Client: My target is the protein component of ribonuclease P from Eubacteriales, and my binder is a nanobody, numbered sequentially along its chain.

Target: MAKTFSLKKANRLRKNRDFQIVYHRGRSQGSPLMALIARKSRYGYRVGFTCGKKVGNSVTRNRARRLMKENFRLMQGRIVGNWDMVFVGRAPIRDADFKAVGQSMEKLLLKAGIFK

Starting nanobody: QVQLAESGGGLVQAGGSLRLSCAASGRTSSLYFMGWFRQAPGKERDFVAGISLLIDKTYYADSVKGRFTITRDNYKNTLYLQMDSLKPEDTAVYYCKGAEMLPGGTGTRHVWGQGTLVTVSS

Predicted structure:
């Protein structure tokens, strides 16, 4: 993966408070591999990656989070506007490869109006 | 398509306890978030506690952490808020909120209950 597109700390959701705000105020876009919940923000974009327990054990969930994070890192240059985003891996993601995760992620970002 | 109905509000003395219920009906399988909010007179509606149904993770406002407990009965589709060690500052109308994914997986409907009054007297 190219080093020139690092996902900086400033662009990551980290605090539980920020996650719950996205959950209760955001809009969802669903796909078989993952869901995206997003809300407009005031300054730039921030992204979080999570999985439910149905995805698998900790090793499986960490792999899924890594696949989502790495795909987003490479796409982040296409973001238009200011957004707080949460990607939630769904059970079928356990069997998905890097390309499939990326294709699903791109479609969700287009549907949400975050990509143009 | 989802409806929410709160119950359990009332008058209680400081230091006391109260349990709120929020019954969800309709297309409840589409819910991905449920939570409690409160609004004191002249103030904005503030977050109290919530559950992400996607990952079964609970969230609490700092002001209630350690005193309030949010739980959900999946069988009854009912959200509970156990409120212990109540203070006069907890006096507010408490609202249940849900977020449901629309059919086809595109978009969200936000749903509120009617509210239930909690009064904590000193």
């Amino acid at each position: 993966m190219a080093k020139t597109f690092s996902l900086k700390k400033a662009n990551r959701l980290r605090k539980n408070r920020d996650f719950q705000i996205v959950y209760h105020r955001g809009r969802s876009q669903g796909s078989p591999l993952m869901a995206l919940i997003a809300r407009k923000s005031r300054y730039g974009y921030r992204v979080g990656f999570t999985c439910g327990k149905k995805v698998g054990n900790s090793v499986t969930r960490n792999r899924a989070r890594r696949l989502m994070k790495e795909n987003f890192r490479l796409m982040q240059g296409r973001i238009v506007g200011n957004w707080d985003m949460v990607f939630v891996g769904r059970a079928p993601i356990r069997d998905a490869d890097f390309k499939a995760v990326g294709q699903s992620m791109e479609k969700l970002l287009l549907k949400a109006g975050i990509f143009k | 398509q989802v409806q929410l109905a709160e119950s359990g509000g009332g008058l209680v003395q400081a230091g006391g306890s109260l349990r709120l219920s929020c019954a969800a009906s309709g297309r409840t399988s589409s819910l991905y978030f449920m939570g409690w909010f409160r609004q004191a007179p002249g103030k904005e509606r503030d977050f109290v506690a919530g559950i992400s149904l996607l990952i079964d993770k609970t969230y609490y406002a700092d002001s209630v952490k350690g005193r309030f407990t949010i739980t959900r009965d999946n069988y009854k589709n009912t959200l509970y808020l156990q409120m212990d060690s109540l203070k006069p500052e907890d006096t507010a109308v408490y609202y249940c909120k849900g977020a449901e994914m629309l059919p086809g997986g595109t978009g969200t409907r936000h749903v509120w209950g009617q509210g239930t009054l909690v009064t904590v007297s000193s």

Where is the site?

Consultant: It covers a helical stretch from the target's Asn16 to Arg25, the following segment through Gly30, and neighbouring strands. All structures and binding effects here are computed, and experiments would have to confirm them.

Client: Does Tyr59Ala in CDR2 impair binding?

Consultant: Yes, predicted binding is severely impaired. Tyr59 lies against the target's Asn16, Phe19, Gln20 and Tyr23. With alanine no reliable complex emerges, probably because a methyl group cannot cover that surface.

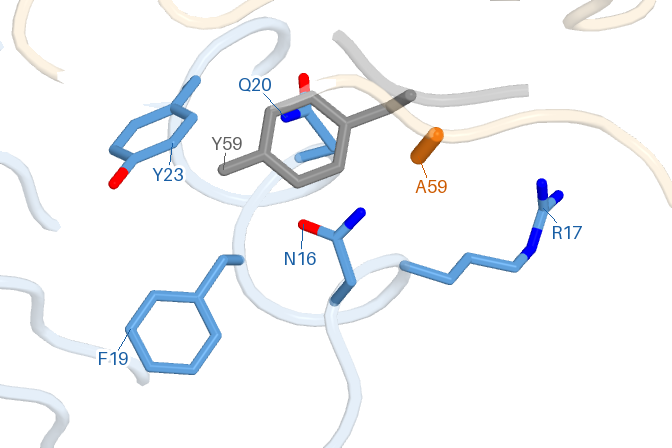
Tyr59Ala, with the old side chain gray, the new one orange, and target residues including Asn16, Phe19, Gln20 and Tyr23 blue. Each close-up shows one of several predicted models, with close polar atoms joined by dashes; the description keeps to bonds found in a majority of the models.

Client: Does Phe33Ser with Ile55Trp weaken the interaction?

Consultant: Yes, the modelled interaction weakens greatly, leaving the pose uncertain. Phe33 in CDR1 meets the target's Tyr23 and His24, while Ile55 in CDR2 meets its Thr50, Cys51 and Gly52. Losing one ring or crowding in another could be responsible.

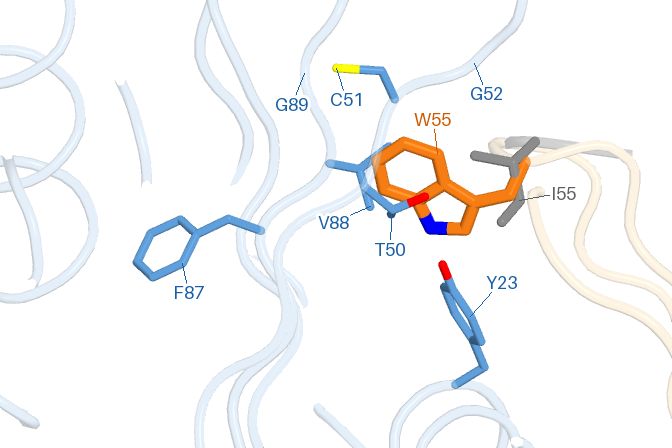
Ile55Trp, laid onto the earlier pose, near target Thr50, Cys51 and Gly52.

Client: Tell me if Ser52Ile with His110Trp compromises binding.

Consultant: Yes, predicted binding is compromised. Position 52 in CDR2 still touches the target's Tyr23. In CDR3, His110 touches target Arg25 and hydrogen-bonds to the His24 and Gly26 backbone; tryptophan instead rests against Gly26 and Arg27. The binder's Lys57 also loses its hydrogen bond to target Asn16. Neither replacement can be singled out.

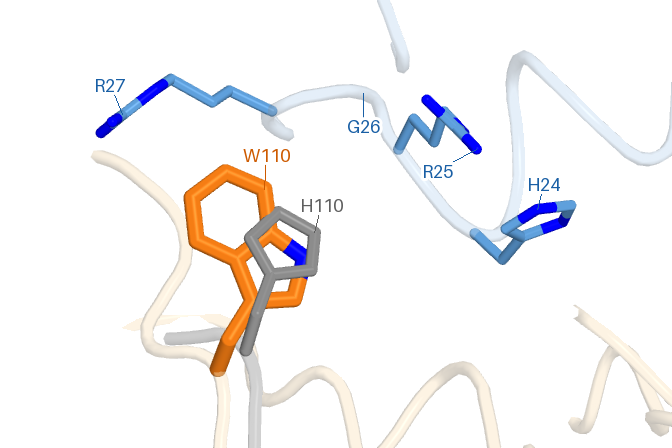
His110Trp beside target His24, Arg25, Gly26 and Arg27.

Client: What's the verdict on Tyr32His in CDR1?

Consultant: Very unfavourable, with much weaker predicted binding. Tyr32 hydrogen-bonds to the target's Gly26 backbone and leans on its Ser28 and Ile37. Histidine gives no dependable pose, perhaps being too short to do both.

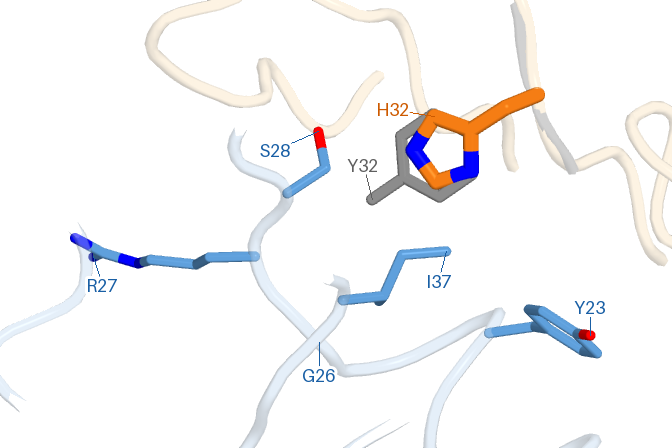
Tyr32His near target Gly26, Ser28 and Ile37.

Client: Does His110Val impair binding?

Consultant: Yes, binding is expected to suffer. Valine gives up histidine's backbone hydrogen bonds and makes no lasting target contact, suggesting that it lacks the reach.

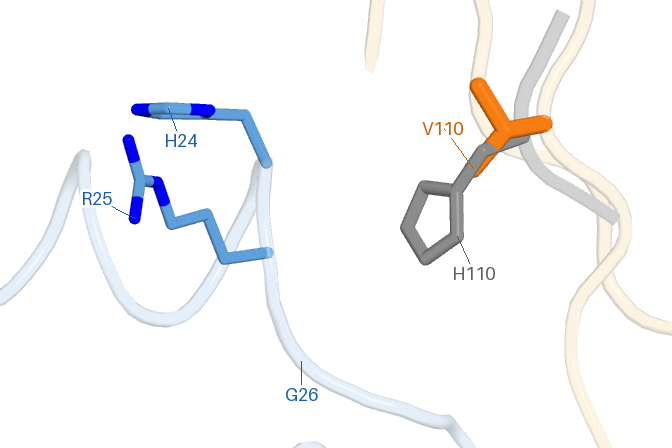
His110Val beside target His24, Arg25 and Gly26.

Client: Does Leu54Val with Thr108Asn weaken the interaction?

Consultant: Yes, sharply, and the prediction finds no trustworthy pose. Leu54 in CDR2 touches the target's Val88, and Thr108 in CDR3 hydrogen-bonds to its Ser28. Valine may fall short, or asparagine may misplace those bonds.

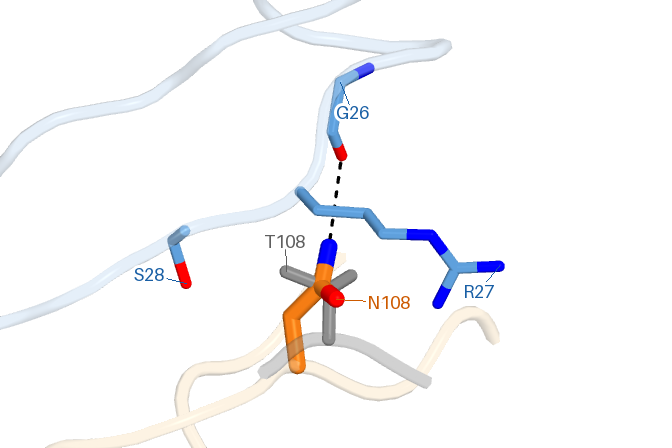
Thr108Asn near target Gly26, Arg27 and Ser28.

Client: Tell me if Met101Phe in CDR3 compromises binding.

Consultant: No, predicted binding is intact and about the same. The ring keeps methionine's contact with the target's Ser28 and trades Gly30 for Ala35, apparently an even exchange. Met101 stays.

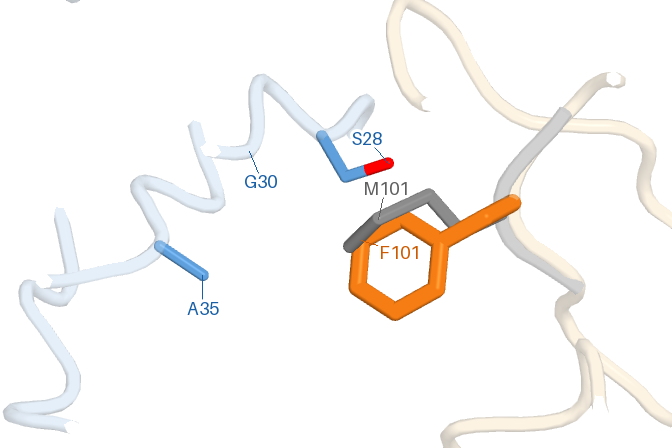
Met101Phe with target Ser28, Gly30 and Ala35.

Client: What's the verdict on Tyr59Lys?

Consultant: Strongly unfavourable: predicted binding falls away and the pose is unresolved. Lysine is long but lacks tyrosine's flat face. Together with alanine, it suggests that the target's patch around Phe19 and Tyr23 prefers a ring.

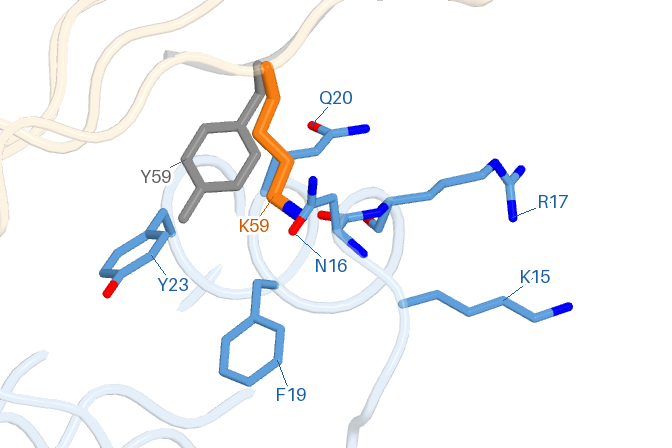
Tyr59Lys, laid onto the earlier pose, near target Asn16, Phe19, Gln20 and Tyr23.

Client: Does Tyr32Phe impair binding?

Consultant: Yes, heavily, with no credible complex predicted. Phenylalanine lacks only the hydroxyl, the likely partner of the target's Gly26 backbone. Given the histidine result too, this design seems to need both tyrosine's length and its polar tip.

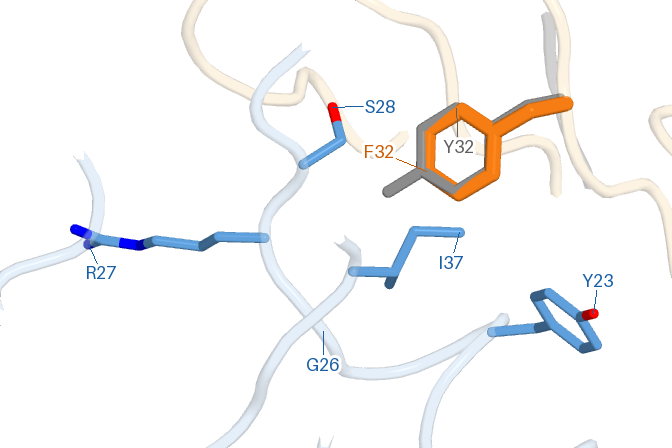
Tyr32Phe near target Gly26, Ser28 and Ile37.

Client: Does Ser52Thr weaken the interaction?

Consultant: Yes, the computed interaction weakens. Threonine still touches the target's Tyr23, but Lys57 lets go of target Asn16, as in the isoleucine candidate. Both residues branch next to the backbone, which may fit poorly here.

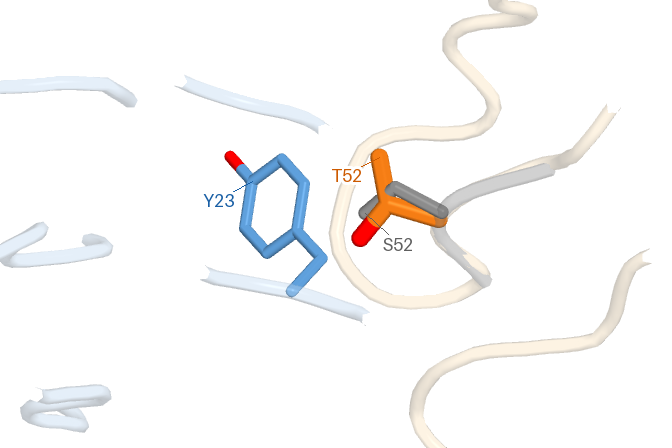
Ser52Thr beside target Tyr23.

Client: Tell me if Gly105Gln with His110Glu compromises binding.

Consultant: Yes, predicted binding is badly compromised, with no settled pose. Gly105 in CDR3 makes a backbone hydrogen bond with the target's Gly30, which glutamine might disturb. Glutamate, unlike histidine, cannot donate hydrogen bonds to backbone carbonyls. Either could matter.

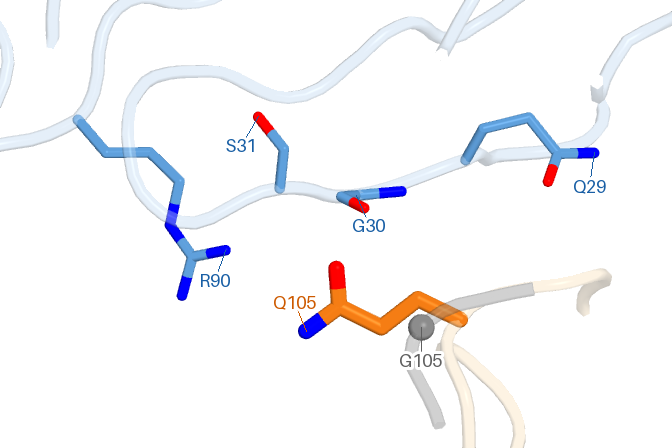
Gly105Gln near target Gln29, Gly30 and Ser31.

Client: What's the verdict on Gly105Pro with His110Arg?

Consultant: Favourable: predicted binding improves, and this candidate becomes the current lead. Arg110 hydrogen-bonds to the target's backbone at Arg25 as well as His24 and Gly26, despite the like charge of Arg27 nearby. Pro105 loses the Gly30 bond, and Gly107 loses a backbone bond to target Ser28. Arginine's reach or proline's stiffening of the loop could explain the gain.

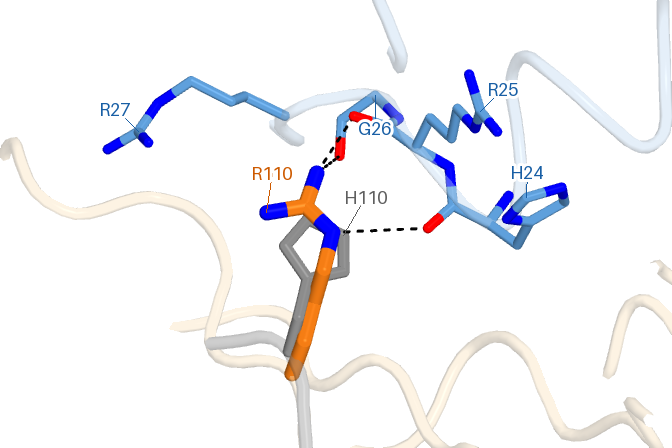
His110Arg beside target His24, Arg25, Gly26 and Arg27.

Client: Does Arg110Phe impair binding?

Consultant: No, it improves predicted binding and joins Pro105 in the current lead. The ring gives up arginine's hydrogen bonds and settles against the target's His24 and Arg25. Thr108 gains a backbone hydrogen bond to target Arg27, though a few contacts elsewhere lapse. Aromatic packing and relief of charge repulsion plausibly outweigh the losses.

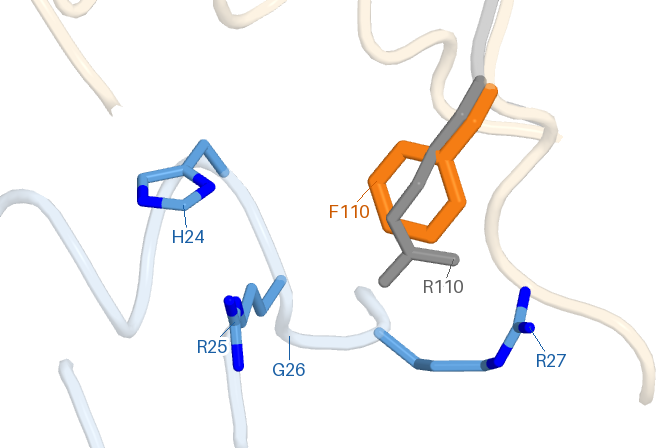
Arg110Phe beside target His24, Arg25, Gly26 and Arg27.

Client: Does Phe33Tyr with Ser52Pro weaken the interaction?

Consultant: Yes, it weakens greatly in the model. Both positions still touch the target's Tyr23, and Tyr33 keeps His24. The binder's Ile55 shifts from target Thr50 toward Tyr23, and Asp56 gains a salt bridge with target Lys53. These contacts don't explain so large a drop.

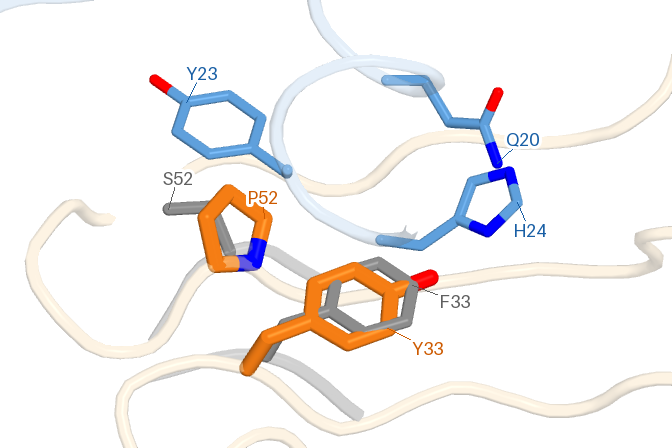
Phe33Tyr and Ser52Pro near target Gln20, Tyr23 and His24.

Client: Tell me if Thr108Tyr compromises binding.

Consultant: Yes, predicted binding drops steeply and the pose becomes doubtful. Thr108 sits against the target's Arg27 and hydrogen-bonds to both it and Ser28. Tyrosine probably carries its hydroxyl too far out for such close quarters.

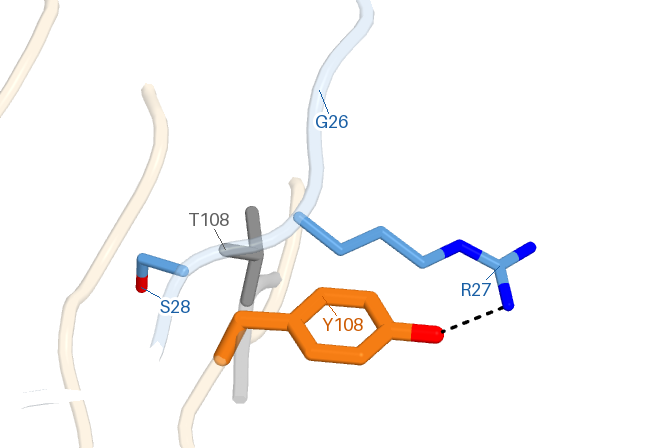
Thr108Tyr near target Gly26, Arg27 and Ser28.

Client: What's the verdict on Ile55Leu with Phe110Leu?

Consultant: Very unfavourable, with far weaker predicted binding and no convincing pose. One replacement alters the branching against the target's Thr50 to Gly52; the other removes the ring from its His24 and Arg25. Greasiness alone seems insufficient at one or both positions.

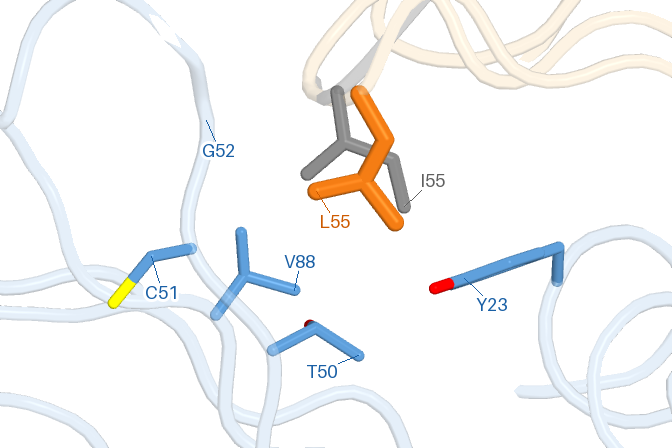
Ile55Leu near target Thr50, Cys51 and Gly52.

Client: Does Ser52Met impair binding?

Consultant: No, predicted binding improves, and the current lead takes up Met52. Like serine, it touches the target's Tyr23, and its flexible, unbranched chain may fit that ring better than threonine or isoleucine. Lys57 again loses its bond to target Asn16, so that loss alone is unlikely to explain the earlier declines.

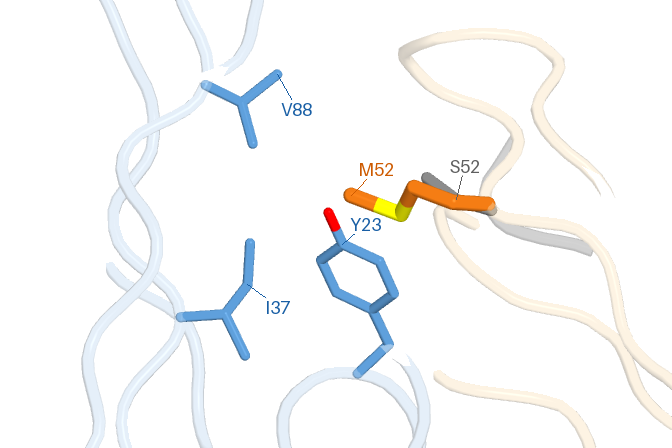
Ser52Met with target Tyr23, Ile37 and Val88.

Client: Which design is best overall?

Consultant: The one carrying Ser52Met, Gly105Pro and His110Phe. It has a confidently modelled interface and is predicted to bind far better than the start.

Final nanobody: QVQLAESGGGLVQAGGSLRLSCAASGRTSSLYFMGWFRQAPGKERDFVAGIMLLIDKTYYADSVKGRFTITRDNYKNTLYLQMDSLKPEDTAVYYCKGAEMLPGPTGTRFVWGQGTLVTVSS

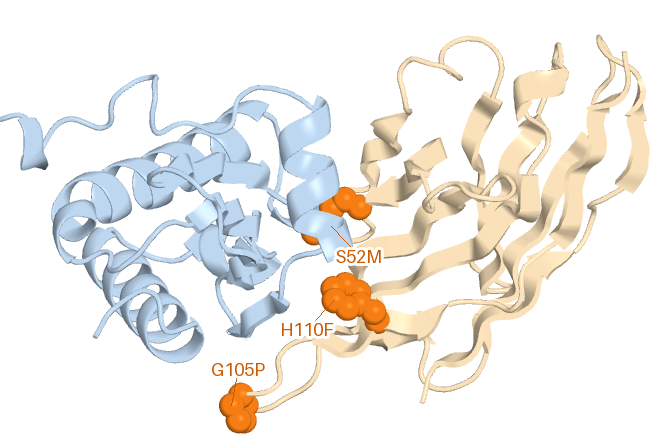
The whole final complex, with the target pale blue, the binder pale orange and the changed side chains as orange spheres.

Client: So what does this target want from a binder?

Consultant: The predictions favour aromatic cover for its helix: binder Tyr59 across Asn16, Phe19, Gln20 and Tyr23, Phe33 against Tyr23 and His24, and Phe110 against His24 and Arg25. Framework Phe37 and Phe47 add to that cover, and unbranched Met52 suits the target's Tyr23.

Along the target's strands, they favour small, polar Thr108 at Arg27 and Ser28, and Tyr32 against Ser28 and Ile37, although Tyr32's Gly26 bond is absent from the final model. Binder position 101 accepts methionine or phenylalanine. Leu54 and Ile55 supply aliphatic contacts and, like Phe33 and Pro105, are changed only in pairs, so their individual worth is uncertain.

The predictions argue against replacing either of those tyrosines, branching next to the backbone at 52, bulk at 108, or a short side chain at 110.